Editing a nanobody against a Vibrio MarR family regulator

An isoleucine on a beta strand, its hydrophobic side chain set between acidic neighbors, was the most distinctive residue of this site. The target was a MarR family winged helix-turn-helix transcriptional regulator from Vibrio, possibly just one domain of it, and the binder was a nanobody. All structures were computed, and each effect came from comparing predicted interfaces, with nothing measured.

Target sequence: MNARQLRHYSRQAVRFLGMLDKQCGDVALTPVQAHALGEIQLQPSTINQLAQQLNVDKSNASRTVTGLIKLGLVESIENPKDKRSQLVAITEQGQQALSQLDQQQNHFFEQLLTQLDDSEQEQLKLGL

Starting nanobody: EVQLVESGGGLVQAGGSLRLSCVASGITKPSSYLAWYRQPPGNERDWVATIYLSYPMYADSVKGRFTVSRDNAKNTLYLQMNSLEPEDTATYYCWDDDHKIWGQGTLVTVSS

The predicted pose of the binder on its target:
Amino acid sequence: MNARQLRHYSRQAVRFLGMLDKQCGDVALTPVQAHALGEIQLQPSTINQLAQQLNVDKSNASRTVTGLIKLGLVESIENPKDKRSQLVAITEQGQQALSQLDQQQNHFFEQLLTQLDDSEQEQLKLGL
Amino acid sequence: EVQLVESGGGLVQAGGSLRLSCVASGITKPSSYLAWYRQPPGNERDWVATIYLSYPMYADSVKGRFTVSRDNAKNTLYLQMNSLEPEDTATYYCWDDDHKIWGQGTLVTVSS
């Protein structure tokens, strides 16, 4: 693989990652929304917990959650341990959206790997 | 017309086990948020466990001893209760948050 080929593949990877930053599956998500959805899938979370997980302030986490609720991908549920707070939890629609995103990401990287021979794949692993 | 029916309650010795069931009827889609509550004699109804989709949550007093689970094909919510203590004596109720309904309750008595 020469320097021109490396630059070409790097540009394709950046374009693919840029597409993920603007859209996830059949739903247009911002990068912060996609990250938040992934964290919420792991467990139901309060806004404070989500803010810490995303490394953003509480206002940003709240706006992100509001956007995800409007898309039907998360919902507020009763926090049985503390009635004064609510948990943000992923919906079935949200699980489907993440599954579609995971399939698209896996498909992209599988296609990229098929363009590399065994030596090129080994060089990629060593460079990561 | 959604109805919840609990079963599996009874008398058990301390240290014993029981499995409660709550069968839902009249639903077209499995509910997302299902819970168990209990009301000890002469006391208020207390939260025991919740299952949201497949994610379980437990009150501190039962964590490690009780397991909540569900079978969507049977529209049934379960509570496996192990290492039972006299303090677990209560009427146990299931709660469907999606439909805002309670079951009729099943009595659990744990003798010392």

Numbering ran sequentially along each chain, without an antibody scheme. At the start, the nanobody's Tyr33 in CDR1 and Tyr52 in CDR2 both lay against that isoleucine, target Ile77. Framework Trp47 rested on the target's Pro80 and Lys81.

The first candidate carried Tyr52Leu and Tyr55Glu in CDR2 and was strongly disfavored by the calculation. Tyr52 had covered target Ile77, Ala89 and Ile90 while hydrogen bonding to Glu75 and the Ile90 backbone, and Tyr55 had leaned on target Gln43 and Pro44. No reliable pose emerged, plausibly because leucine cannot make those hydrogen bonds and glutamate offers no ring to set against proline.

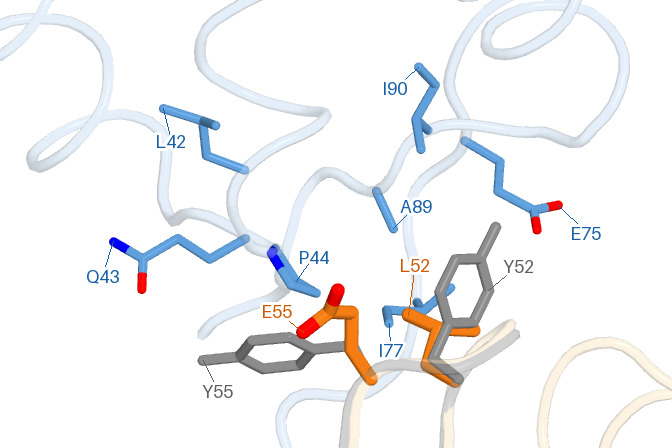
Tyr52Leu and Tyr55Glu are overlaid on the earlier pose, with old side chains gray, new ones orange, and target residues including Pro44, Glu75 and Ile77 blue. Dashes in these pictures mark polar contacts in a single prediction; a bond that most other predictions lack is treated as absent in the text.

Ser32Leu in CDR1 with His99Asn in CDR3 gave a large predicted loss. Neither original residue had touched the target consistently, and the candidate could not be placed with confidence, so contacts did not explain this result.

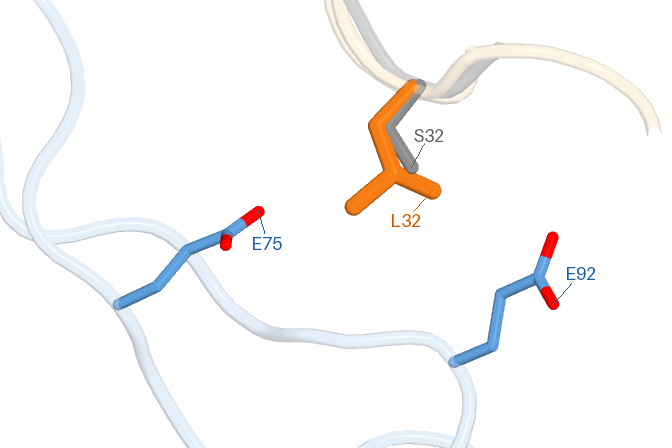
Ser32Leu is overlaid on the earlier pose near target Glu75 and Glu92.

Ser32Leu with Asp97Gln in CDR3 was favored by the calculation and became the working design. Asp97 had sat near target Glu78, so a neutral glutamine, which only grazed that residue, probably relieved charge repulsion. Leu32 brushed target Glu75, while binder Tyr55 traded its contact with target Gln43 for Gln41 and Ile90, adding a hydrogen bond to the Gln41 backbone. Ser32Leu had now appeared in both a loss and a gain, suggesting that its partner edit mattered.

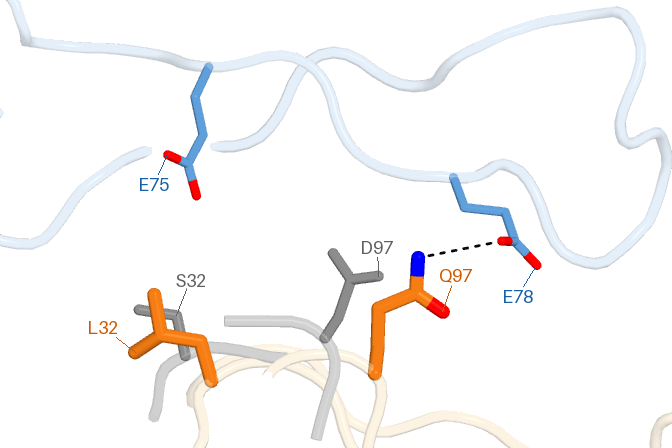
Asp97Gln and Ser32Leu are shown with target Glu75 and Glu78.

With Tyr33Ser and Tyr52Asn, predicted affinity fell sharply. In the working design, Tyr33 lay across target Ile77 and Glu78 and hydrogen bonded to the Glu78 backbone. Two small polar residues probably could not cover the strand as the rings had, and no dependable pose remained.

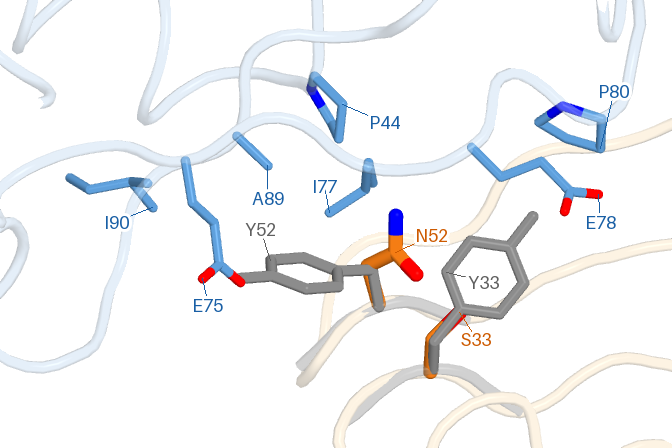
Tyr52Asn and Tyr33Ser are overlaid on the earlier pose beside target Glu75, Ile77, Glu78 and Ile90.

Tyr33Val with Thr50Ile in CDR2 was predicted to destabilize the complex severely. Thr50 had only skimmed target Pro80, and the candidate's placement was uncertain. Valine is hydrophobic, but it presumably lacked the reach of Tyr33, and its side chain cannot hydrogen bond.

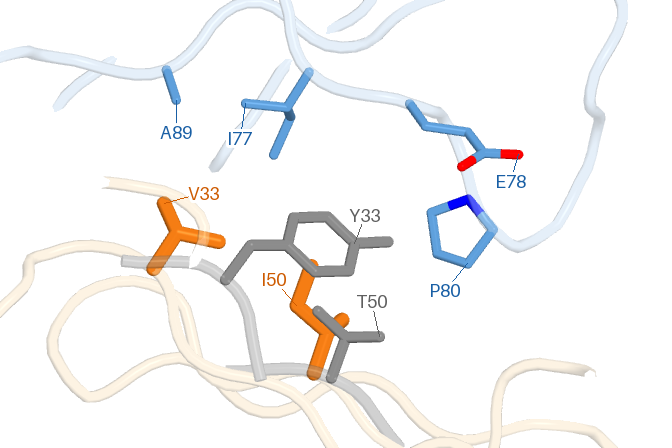
Tyr33Val and Thr50Ile are shown with target Ile77, Glu78, Pro80 and Ala89.

Tyr33Ala with Tyr58Phe in CDR2 produced a large predicted loss. Position 58 grazed target Lys81 with either ring, whereas Ala33 kept no steady contact. Binder Tyr52 and Tyr55 also lost their hydrogen bonds to target Glu75 and Gln41, and a new salt bridge from binder Lys29 to target Glu92 evidently did not compensate.

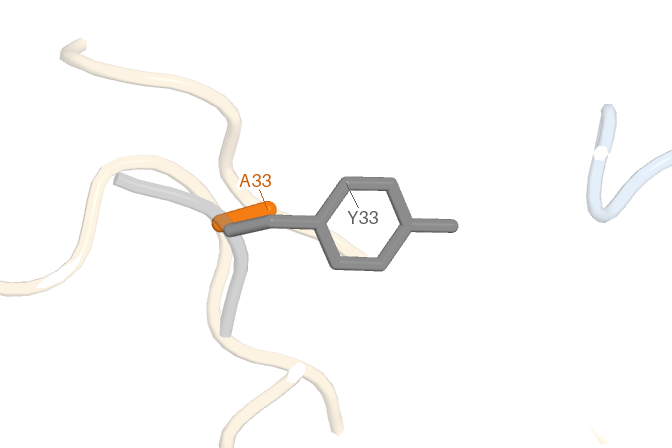
Tyr33Ala is shown with the old binder overlaid on the new pose and no target residue near enough to draw.

The calculation strongly disfavored Tyr33His with Tyr52Asn. Both replacements can hydrogen bond, yet no convincing pose resulted. They may have been too short to cover target Ile77 and still reach the tyrosines' polar partners.

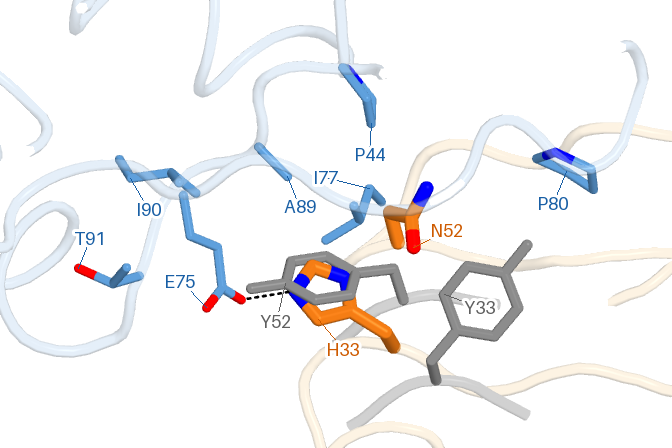
Tyr52Asn and Tyr33His are shown with target Glu75, Ile77, Ala89 and Ile90.

With Pro30Arg and Leu34Met in CDR1, predicted affinity rose, and both edits joined the working design. Pro30 had made no lasting contact, but Arg30 formed a salt bridge with Glu92 on a target helix. That added charge pair was the likeliest explanation. Position 34 had no steady contact before or after, although an indirect contribution could not be excluded.

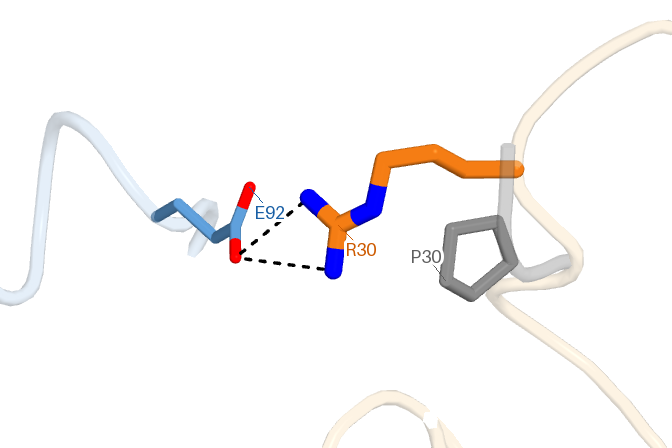
Pro30Arg is shown with target Glu92, with the old binder overlaid on the new pose.

Leu53Ile and Met57Thr in CDR2 brought a large predicted loss. Leu53 had rested against target Glu92 and Met57 against target Pro80, and the candidate had no trustworthy pose. Both new side chains branch next to the backbone, which may have reduced their reach or strained the loop.

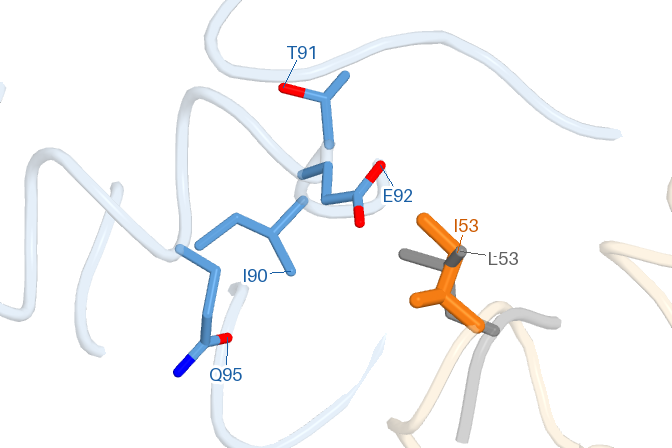
Leu53Ile is shown with target Ile90, Thr91, Glu92 and Gln95.

Tyr33His with Tyr55His was strongly disfavored by the calculation. In the working design, Tyr55 spanned target Gln41 through Pro44 and touched Ile90. His55 retained Gln43 and Pro44 and bonded to the Leu42 backbone in place of Gln41. His33 only brushed target Ile77, and binder Met57 left target Pro80. The smaller rings apparently covered too little surface.

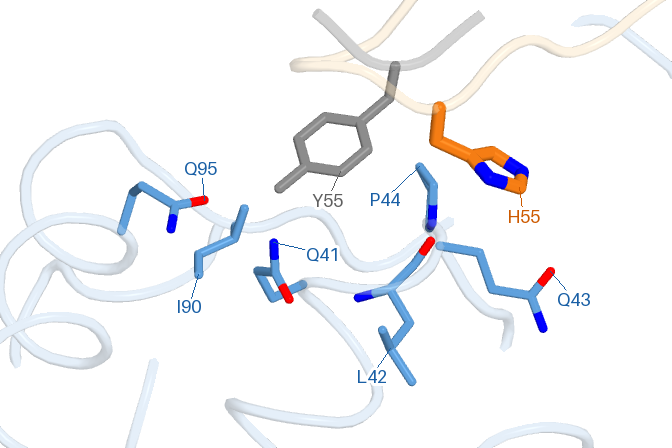
Tyr55His is shown with target Gln41, Leu42, Gln43 and Pro44.

Leu53Phe with Tyr55Ile was predicted to destabilize the complex. The pose shifted, with Phe53 meeting target Gln41, Ile90 and Gln95 while Ile55 scarcely reached target Leu42. Binder Leu32 gained contacts with target Ile90 and Thr91, but Tyr33 and Tyr52 lost their hydrogen bonds to target Glu78 and Glu75. The new packing seemed to repay only part of that cost.

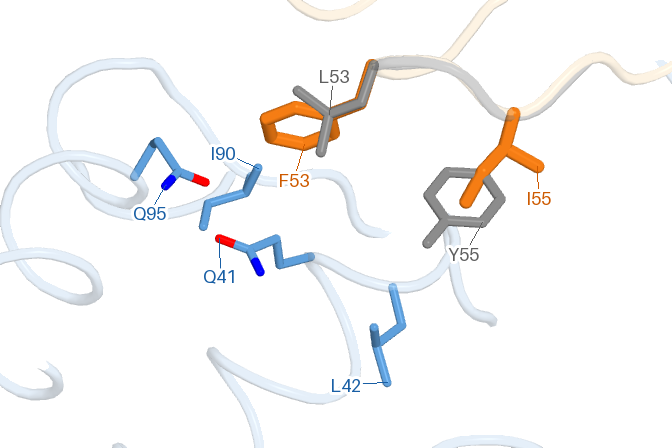
Tyr55Ile and Leu53Phe are shown with target Gln41, Leu42, Ile90 and Gln95, with the old binder overlaid on the new pose.

Leu32Gly with Tyr55Lys made predicted affinity fall steeply. Gly32 had no steady contact, and Lys55 merely skimmed target Gln41 and Leu42. The binder's Arg30 salt bridge disappeared, as did the hold of Tyr33 on target Glu78. A more flexible CDR1 and the missing ring could each have contributed.

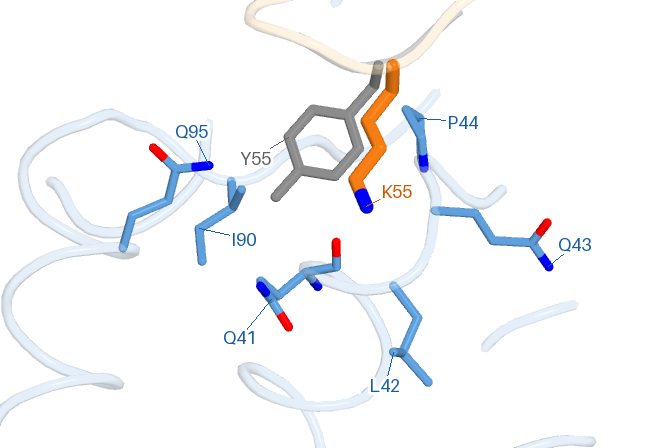
Tyr55Lys is shown with target Gln41 through Pro44 and Ile90.

Tyr33Arg with Ser54Lys in CDR2 was a large predicted loss. Arg33 formed a salt bridge with target Glu75 but gave up Ile77 and Glu78. Lys54 lightly touched target Gln41 and Gln95, where serine had made no steady contact. Here a charge pair appeared to be a poor exchange for tyrosine's packing and backbone bond.

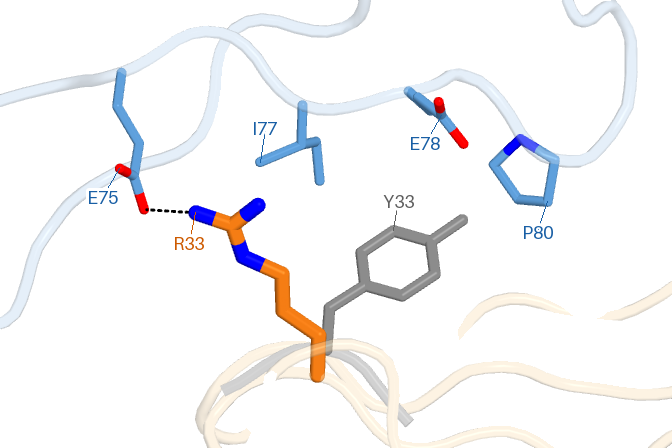
Tyr33Arg is shown with target Glu75, Ile77, Glu78 and Pro80.

Tyr55Met with Met57Val was heavily disfavored by the calculation. The original residues had lain against target Pro44 and Pro80, respectively, and no reliable pose was found without them. Losing a flat ring and shortening a flexible chain may have loosened both proline contacts.

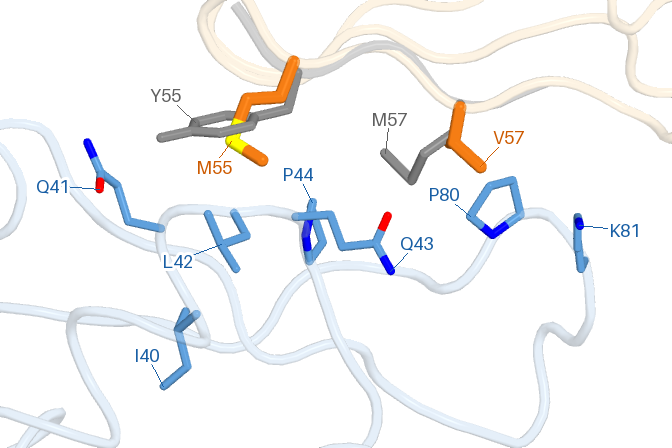
Tyr55Met and Met57Val are overlaid on the earlier pose near target Gln41, Pro44, Pro80 and Lys81.

Arg30Lys with Tyr52Arg was predicted to destabilize the complex greatly. Lysine kept the charge that had paired with target Glu92, while arginine put a charge where a ring had covered target Ile77 and Ala89. The latter looked more disruptive, but the pose was too uncertain to tell.

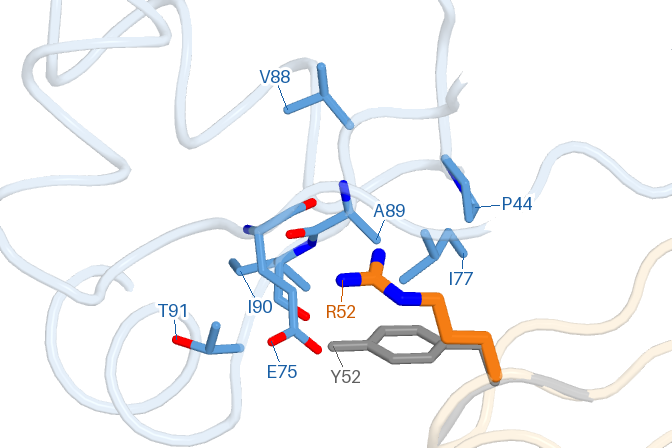
Tyr52Arg is overlaid on the earlier pose beside target Glu75, Ile77, Ala89 and Ile90.

For Tyr33Phe with Leu53Tyr, predicted affinity fell sharply. Phe33 kept target Ile77 but lost Glu78, including the backbone bond, and position 53 moved from target Glu92 to Gln95. In the shifted pose, binder Tyr52 lost target Ile77 and its bond to Glu75, and Tyr55 lost its bond to target Gln41. Either the missing hydroxyl at 33 or the added bulk at 53 could have been responsible.

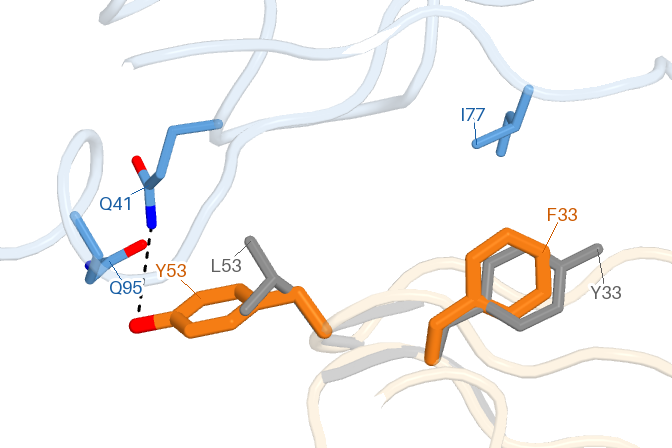
Leu53Tyr and Tyr33Phe are shown with target Gln41, Ile77 and Gln95, with the old binder overlaid on the new pose.

Tyr33Glu with Tyr55Phe gave a large predicted loss. No dependable pose emerged. Glutamate would have brought negative charge toward target Glu75 and Glu78, while phenylalanine lacked the hydroxyl available for bonding to target Gln41.

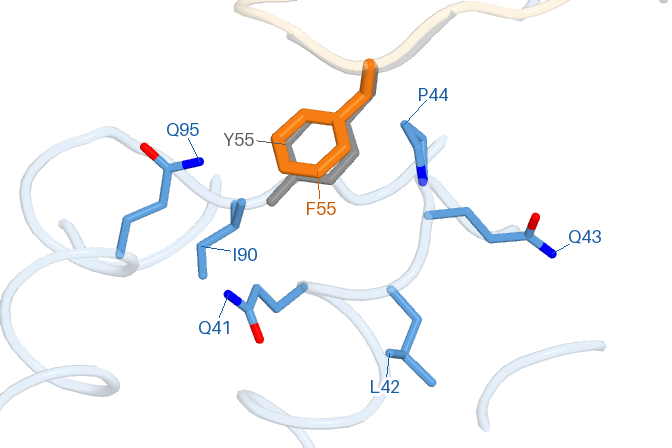
Tyr55Phe is overlaid on the earlier pose beside target Gln41 through Pro44 and Ile90.

Arg30His with Tyr55Phe was disfavored by the calculation. His30 lost the salt bridge to target Glu92. Phe55 still covered target Gln41 through Pro44, but without the backbone bond or the Ile90 contact. Because the preceding candidate shared Tyr55Phe and fared worse, Tyr33Glu appeared costlier than Arg30His.

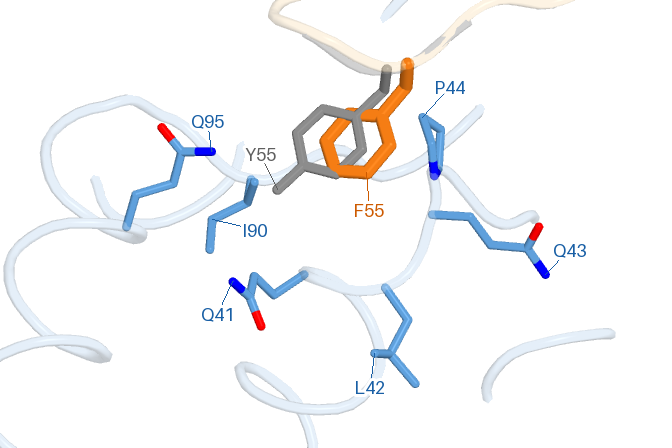
Tyr55Phe is shown with target Gln41 through Pro44, Ile90 and Gln95.

Tyr33Gln with Tyr55Trp was predicted to destabilize the complex severely. The candidate could not be placed reliably. Glutamine may have covered target Ile77 poorly, and tryptophan may have been too bulky beside target Gln41 and Pro44.

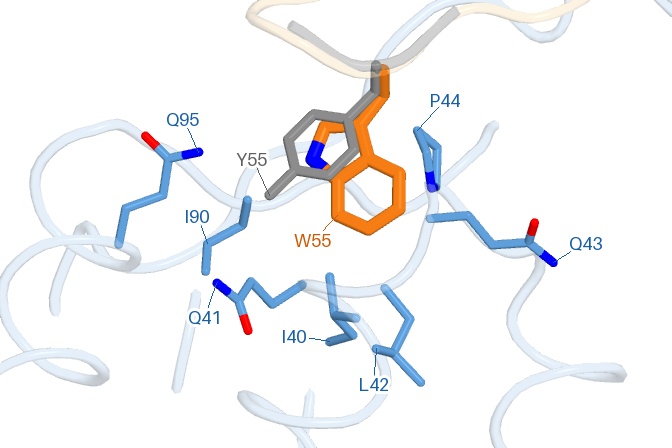
Tyr55Trp is overlaid on the earlier pose near target Ile40 through Pro44 and Ile90.

The best design overall carried Pro30Arg, Ser32Leu, Leu34Met and Asp97Gln. It showed a large predicted gain over the start, with moderate confidence in the modelled interface.

Final nanobody: EVQLVESGGGLVQAGGSLRLSCVASGITKRSLYMAWYRQPPGNERDWVATIYLSYPMYADSVKGRFTVSRDNAKNTLYLQMNSLEPEDTATYYCWDQDHKIWGQGTLVTVSS

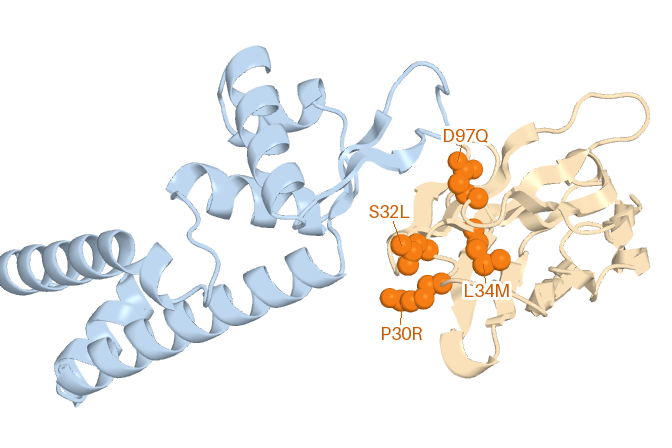
The whole final complex is shown with the target pale blue, the binder pale orange, and side chains that differ from the start as orange spheres.

The predictions favored a binder built around three tyrosines, each combining ring packing with a hydrogen bond to the target backbone. Tyr33 covered target Ile77 and Glu78, Tyr52 covered Ile77 and Ala89 while bonding to Glu75 and Ile90, and Tyr55 lay along Gln41 through Pro44. Hydrophobic side chains supported them, with binder Trp47 and Met57 on target Pro80 and binder Leu53 against target Glu92.

Around that core, the predictions favored a long positive side chain at binder position 30 to meet target Glu92, and a neutral one at 97 near target Glu78. Framework Asp60 also paired with target Lys81 in the final model. The changes to avoid were replacing any of the three tyrosines, even with another aromatic residue, and reshaping positions 53 or 57. Every candidate that did so was disfavored, although the edits always came in pairs, so each position's share remained an inference.